# Designing an antibody against a DUF2195 family protein

The target is a DUF2195 family protein from Rhodanobacteraceae: MNHRMWARIVAVLMLACSAASHAAPGRAKSELCPAPFISDGQWSVGPYGPILTLHTTLCGRLADGYDLASVYVEVVKRFSGNPLWYNPQGLRDQVRCHFALFRQDVTFEIEPSLPYVGEARTITSRCKPKVADPDPPAKS

The starting antibody Fv, numbered sequentially along its heavy (HC) and light (LC) chains: VH: EVQLVESGGGLVQPGGSLRLSCAASGFDISFIFIHWVRQAPGKGLEWVAKIFAFFGATYYADSVKGRFTISADTSKNTAYLQMNSLRAEDTAVYYCSREDASKRTRELDYWGQGTLVTVSS VL: DIQMTQSPSSLSASVGDRVTITCRASQDIGNNLAWYQQKPGKAPKLLIYSASTLASGVPSRFSGSRSGTDFTLTISSLQPEDFATYYCQQGDEGGTVTFGQGTKVEIK

Co-folded model of the target and the binder:
Amino acid sequence: MNHRMWARIVAVLMLACSAASHAAPGRAKSELCPAPFISDGQWSVGPYGPILTLHTTLCGRLADGYDLASVYVEVVKRFSGNPLWYNPQGLRDQVRCHFALFRQDVTFEIEPSLPYVGEARTITSRCKPKVADPDPPAKS
Amino acid sequence: EVQLVESGGGLVQPGGSLRLSCAASGFDISFIFIHWVRQAPGKGLEWVAKIFAFFGATYYADSVKGRFTISADTSKNTAYLQMNSLRAEDTAVYYCSREDASKRTRELDYWGQGTLVTVSS
Amino acid sequence: DIQMTQSPSSLSASVGDRVTITCRASQDIGNNLAWYQQKPGKAPKLLIYSASTLASGVPSRFSGSRSGTDFTLTISSLQPEDFATYYCQQGDEGGTVTFGQGTKVEIK
């Protein structure tokens, strides 16, 4: 690791500290509402397999909507050790979709059994991709 | 007040290019689908493309795929339609419209007034 | 792709008439259907979404209904301002959008 990379890391941290010391206009809710964004979760089994029901915090519902990586990290830390956890790429897309589209929901469900279809199809399915088009016609 | 304003239409030769803009106000386009819908003279409505800007997710009608590119600049609250390899059949009024992604429905609730693109020799 | 077959392509009716326009989807789309009104030289205006829900500010003479893959827009008592072209529209879970061909309503 060279000195230039180390110096850039330090400078970024120092800039973040300086910004925190000033009352910046325009982002009052995100400044007042830190993590955690998930308060609790329960596993159950539905018609297609495991379901994780997640409960949001007030701050999760009020955040400005750009801290999606932090939300998924909370979910992984608390729930990925359960034997019902699989399909982490699909679950990541489901979590990100709910917090982008349905942030005000007090609870929402993520389902390992729903197919991993990528963010575009997850969004148009409104966070519940049922089946990737099971064999889309070949197009030339 | 929610408003969409299209611009950038005009006369262009076949094979040419044109870029349309859709300036949005009264809402943040980051979490809203912005659509382009076109209408050839005397014809019906034809969906062209849409974008969900926050994830950069784009969707195209088959008739324009590979020739048109939809994009957004969230800092300007504006969506764009880059149209390349234009053909006479692309002659239309181009509307932008929005779909509220936070609803579980897919209707286009607000529309701009349109911008005319004419492709002729 | 989902195809929307709209009928009739045009109709003429008198003020006060009951007018019915239909759209048929090529496959099951649930209630994911909207109706639009477009007057000459103007942008389309949303009338009905989710098959039967009136959009804000739309007069109650407009109604929508669904039977399977068949959808109906009804104007219970046609008014002079209802001269327009009407379109149905669906949105696909795969992200595509399809409009019907349109129905031009002319006032006699």

All structures and binding outcomes here are computed predictions, not measurements.

## The HC loops

Step 1. Would valine in place of HC Phe52, methionine in place of HC Phe54 and valine in place of HC Arg104 give a better binder than the starting baseline?

Result: No, a far worse one is predicted. Originally, Phe52 rests against target Leu101 and Ile123, Phe54 against Tyr66 and Leu68, and Arg104 against Phe102. The variant cannot be placed reliably, and no single replacement can be blamed.

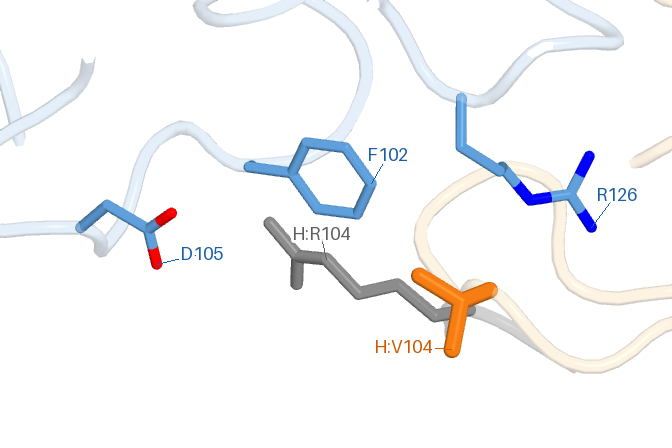
Valine (new, orange) in place of HC Arg104 (old, gray), overlaid on the baseline pose near target Phe102 and Arg126 (blue). Only one of the repeated predictions is pictured each time, with dashes for its possible hydrogen bonds; the description keeps to bonds found in a majority of the models.

Step 2. Up, down or flat: binding with isoleucine in place of HC Ser102?

Result: Down sharply, as modelled. Serine only grazes target Leu101 and Phe102. A branched side chain may not fit, but the variant has no dependable pose to show why.

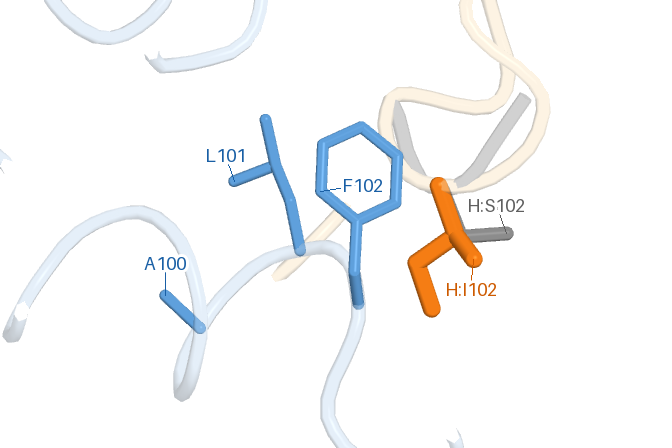
Isoleucine in place of HC Ser102, overlaid on the baseline pose near target Leu101 and Phe102.

Step 3. Does methionine in place of HC Arg104 improve affinity?

Result: No, predicted affinity is steady, so the baseline stays. Methionine keeps the contact with target Phe102 and adds Arg126, while HC Phe52 gains target Ala100. The charge at HC 104 seems dispensable.

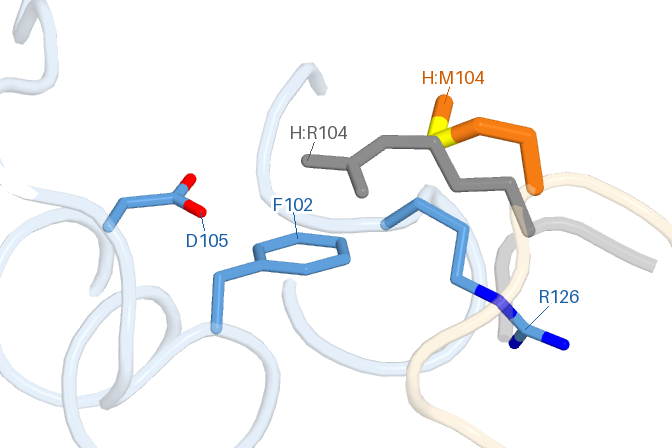
Methionine in place of HC Arg104, near target Phe102 and Arg126.

Step 4. Would aspartate in place of HC Glu99 make a better binder?

Result: No, a much worse one is expected. Glutamate forms a salt bridge with target Arg126. Aspartate, one carbon shorter, may fail to reach, though its pose is uncertain.

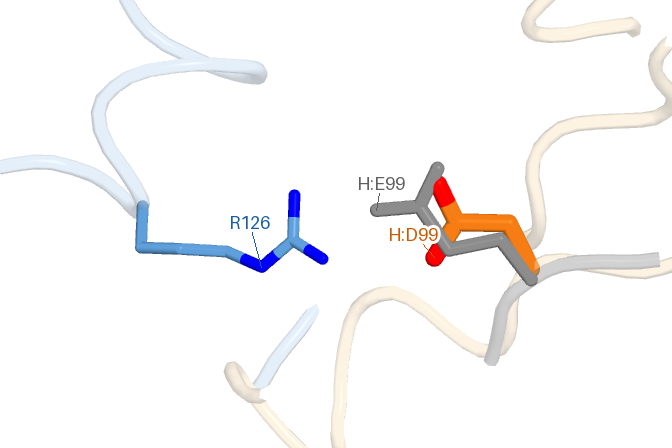
Aspartate in place of HC Glu99, overlaid on the baseline pose near target Arg126.

Step 5. Does binding rise, fall or hold with glutamate in place of HC Tyr59?

Result: Predicted binding falls steeply. Tyrosine lies against target Ala120 and Thr124 and hydrogen-bonds to the Ala120 backbone. No convincing pose emerges with glutamate, whose charge probably suits this helical surface less than a ring does.

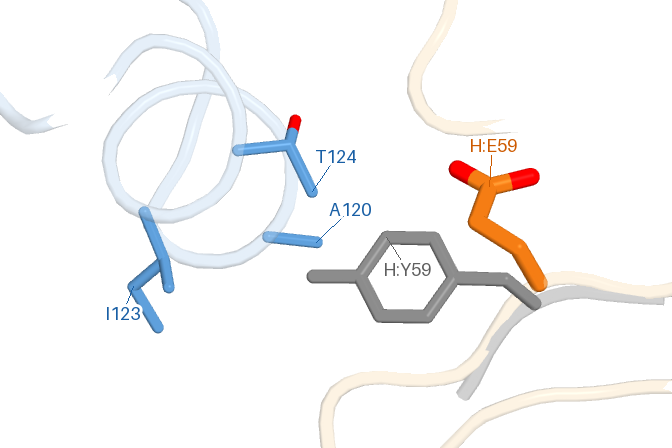
Glutamate in place of HC Tyr59, overlaid on the baseline pose near target Ala120 and Thr124.

Step 6. Does affinity improve with arginine in place of HC Phe52, phenylalanine in place of HC Tyr59 and glutamine in place of HC Asp100?

Result: No, computed affinity drops greatly, and the pose is unresolved. Arginine brings charge where Phe52 meets hydrophobic target Leu101 and Ile123, phenylalanine lacks tyrosine's hydrogen-bonding hydroxyl, and Asp100 only skims target Arg126. Their effects cannot be separated.

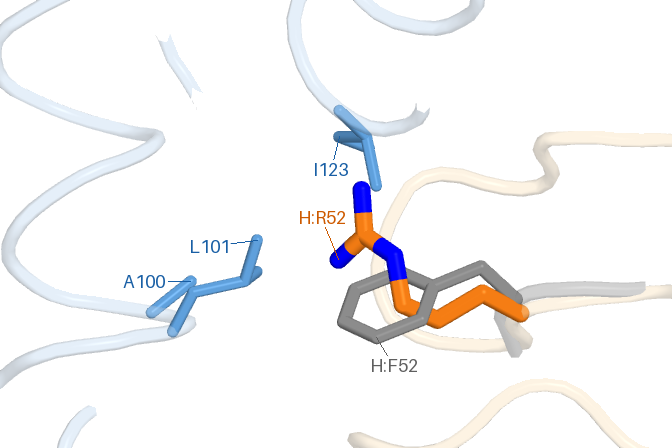
Arginine in place of HC Phe52, overlaid on the baseline pose near target Leu101 and Ile123.

## Around target Arg121, Thr124 and Arg126

Step 7. Would tyrosine in place of HC Arg106 give a better binder?

Result: Yes, a better one is predicted, and it becomes the baseline. Both residues hydrogen-bond to the target Thr124 backbone. Arginine, however, holds a positive charge near target Arg126, whereas tyrosine packs against it, plausibly relieving repulsion. HC Arg104 also gains contact with Arg126.

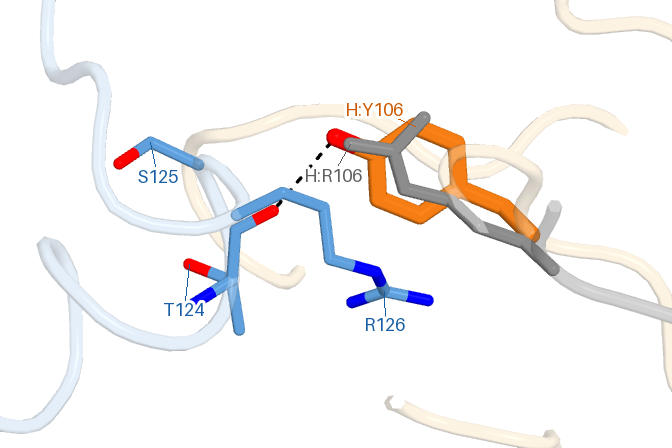
Tyrosine in place of HC Arg106, near target Thr124 and Arg126.

Step 8. Up, down or flat: binding with tyrosine in place of LC Gly95?

Result: Far down, as computed. Glycine scarcely meets target Thr124, while tyrosine covers it and Arg121. But LC Glu93 loses its backbone hydrogen bond to Thr124, HC Tyr59 leaves Thr124, and HC Arg104 leaves target Arg126. The added bulk apparently disturbs existing contacts.

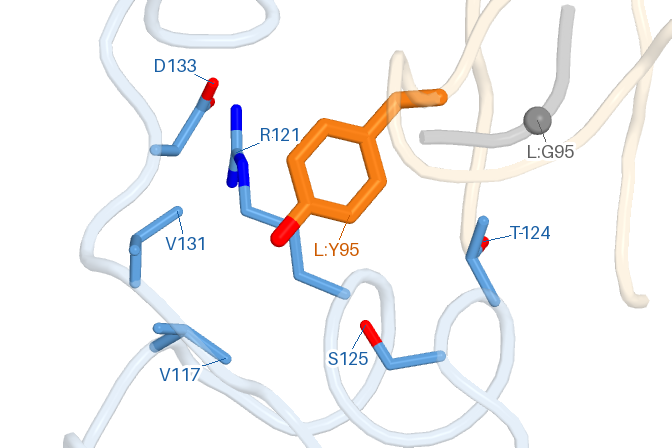
Tyrosine in place of LC Gly95, near target Arg121 and Thr124.

Step 9. Does glutamate in place of LC Gly94 improve affinity?

Result: No, modelled affinity is about level, and the baseline stands. Glycine brushes target Arg121 and Thr124, whereas glutamate forms a salt bridge with Arg121. The cost of shedding water may offset that attraction.

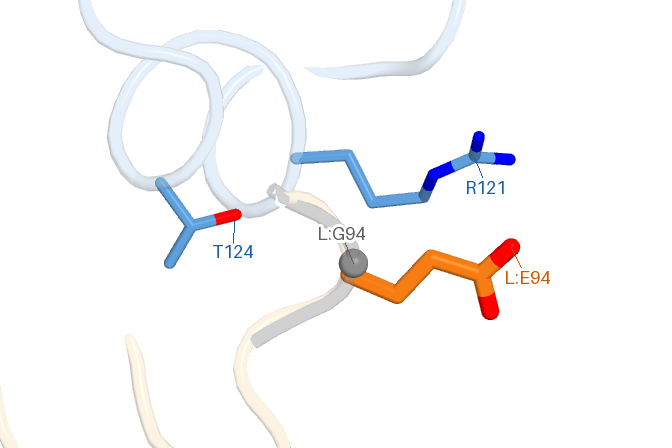
Glutamate in place of LC Gly94, near target Arg121 and Thr124.

Step 10. Would proline in place of HC Arg104, serine in place of HC Thr105 and arginine in place of LC Gly94 make a better binder?

Result: Yes, the prediction improves, and all three carry forward. Proline gives up packing against target Phe102 and Arg126, serine keeps the backbone hydrogen bond to Arg126, and LC Arg94 only grazes target Arg121. Meanwhile, HC Ser102 settles against Phe102 and LC Glu93 gains a backbone hydrogen bond to Arg121. The loops may sit better, but no replacement earns credit alone.

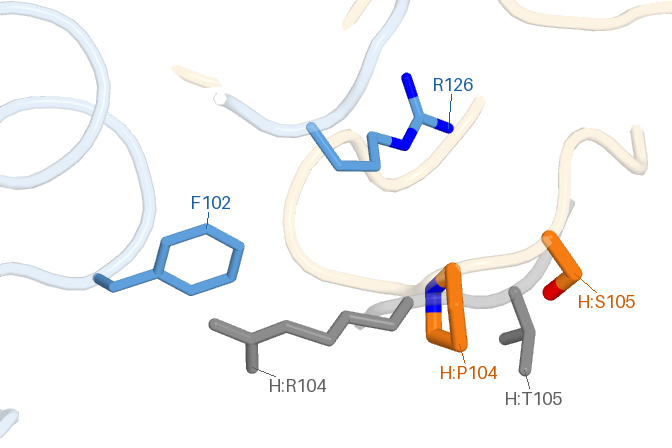
Proline and serine in place of HC Arg104 and Thr105, near target Phe102 and Arg126.

## The HC loops against the target's helices

Step 11. Does binding rise, fall or hold with isoleucine in place of HC Ala57?

Result: Predicted binding rises, giving a new baseline. Alanine meets only target Ala120, while isoleucine also reaches Ile123. This hydrophobic contact seems to outweigh HC Tyr59 losing its packing and hydrogen bond with Ala120.

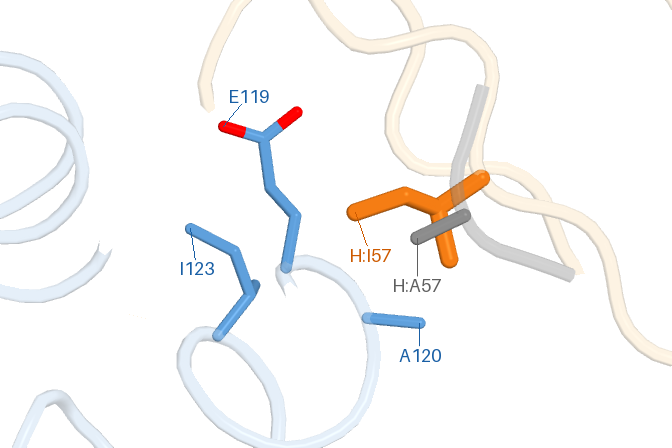
Isoleucine in place of HC Ala57, near target Ala120 and Ile123.

Step 12. Does arginine in place of HC Tyr106 now improve affinity?

Result: No, expected affinity drops sharply. The hydrogen bond to target Thr124 survives, but like charges again replace packing at target Arg126, supporting the repulsion explanation.

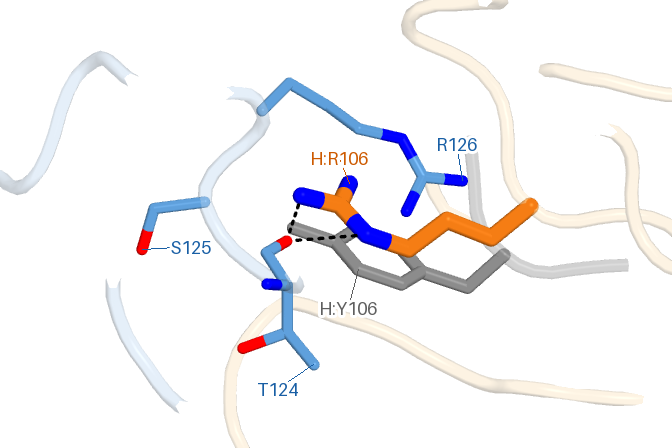
Arginine in place of HC Tyr106, near target Thr124 and Arg126.

Step 13. Would serine in place of HC Ala53, alanine in place of HC Ile57 and glycine in place of LC Arg94 give a better binder?

Result: No, a far worse one is predicted. The pose shifts and HC 57 loses target Ile123, although HC Tyr59 gains hydrogen bonds to the target backbone at Ala120 and Arg121. HC 53 and LC 94 make little or no contact either way. Losing isoleucine plausibly contributes, given step 11.

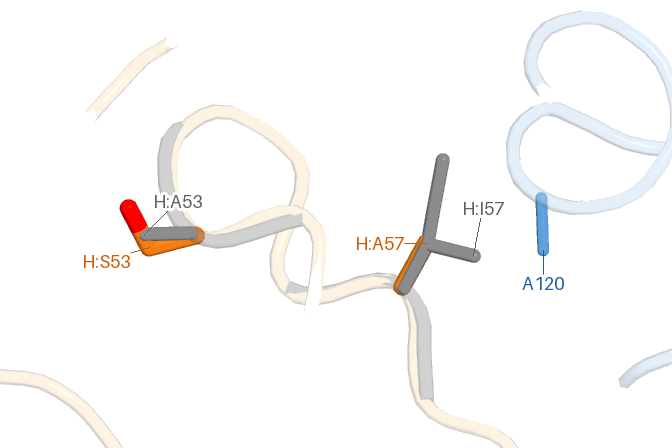
Alanine and serine in place of HC Ile57 and Ala53, near target Ala120, with the baseline overlaid on the new pose.

Step 14. Up, down or flat: binding with leucine in place of HC Phe55, leucine in place of HC Ala101 and phenylalanine in place of HC Tyr106?

Result: Down steeply, as modelled. HC 55 keeps target Glu119 and Ile123 but loses Leu68, Arg96 and Ala100. HC 101 trades its backbone hydrogen bond to target Arg126 for packing, and HC 106 loses its bond to target Thr124. Any of these losses could matter.

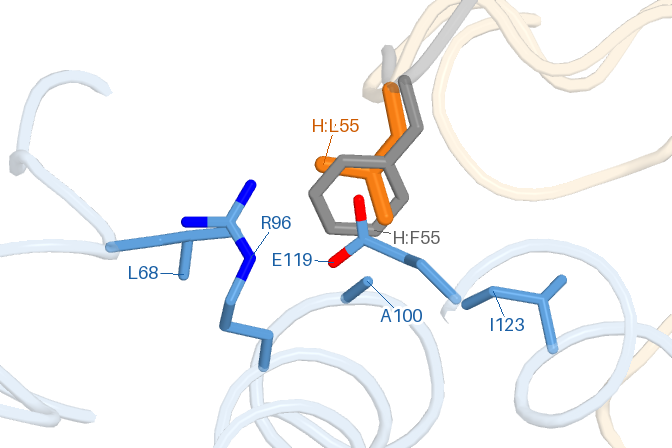
Leucine in place of HC Phe55, near target Leu68, Arg96 and Ile123.

Step 15. Does affinity improve with alanine in place of HC Phe55, threonine in place of HC Asp100 and methionine in place of HC Ser105?

Result: No, computed affinity drops greatly. Alanine retains only target Glu119, threonine makes no lasting contact, and methionine adds packing against target Leu101, Phe102 and Arg126. The pose shifts, and HC Ala101 and Lys103 lose their backbone hydrogen bonds to Arg126. The cause is not isolated.

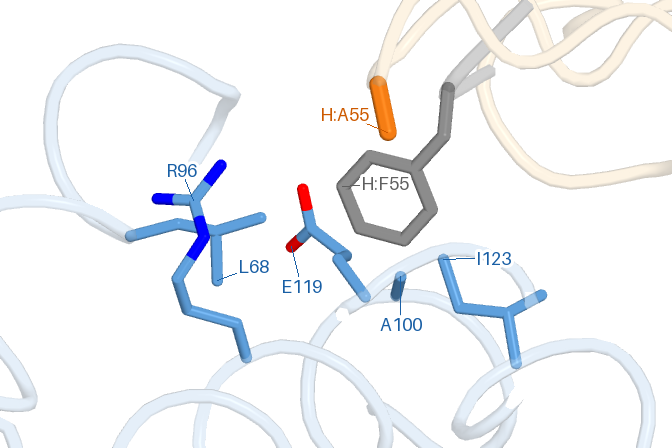
Alanine in place of HC Phe55, near target Leu68, Glu119 and Ile123.

## The whole interface

The best design comes from step 11 and is predicted to bind far better than the start. It carries HC Ile57, Pro104, Ser105 and Tyr106, plus LC Arg94: VH: EVQLVESGGGLVQPGGSLRLSCAASGFDISFIFIHWVRQAPGKGLEWVAKIFAFFGITYYADSVKGRFTISADTSKNTAYLQMNSLRAEDTAVYYCSREDASKPSYELDYWGQGTLVTVSS VL: DIQMTQSPSSLSASVGDRVTITCRASQDIGNNLAWYQQKPGKAPKLLIYSASTLASGVPSRFSGSRSGTDFTLTISSLQPEDFATYYCQQGDERGTVTFGQGTKVEIK

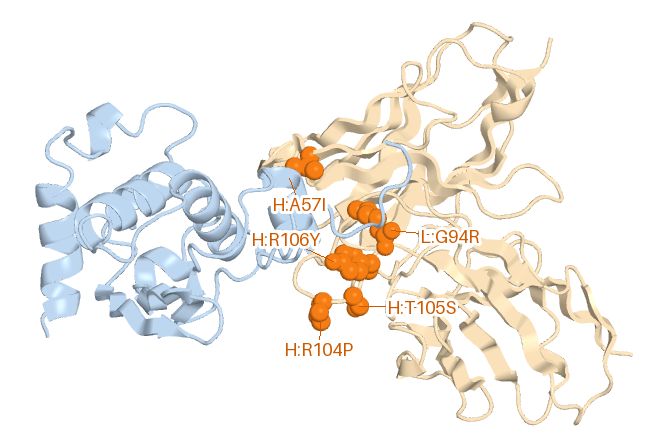
The final complex, with the target pale blue, the binder pale orange and the replaced side chains as orange spheres.

The predictions favor hydrophobic coverage of target Leu68, Ala100, Leu101 and Ile123, with isoleucine at HC 57 and probably the rings at HC 52, 54 and 55, though these are only replaced in combinations. HC 59 does better with tyrosine than glutamate.

Around target Thr124 and Arg126, they favor glutamate at HC 99, tyrosine at HC 106 and intact backbone hydrogen bonds from HC 101, 103 and 105 and LC 93. HC 104 and LC 94 appear tolerant. They disfavor arginine at HC 106, a shorter acid at HC 99, and added bulk at HC 102 or LC 95.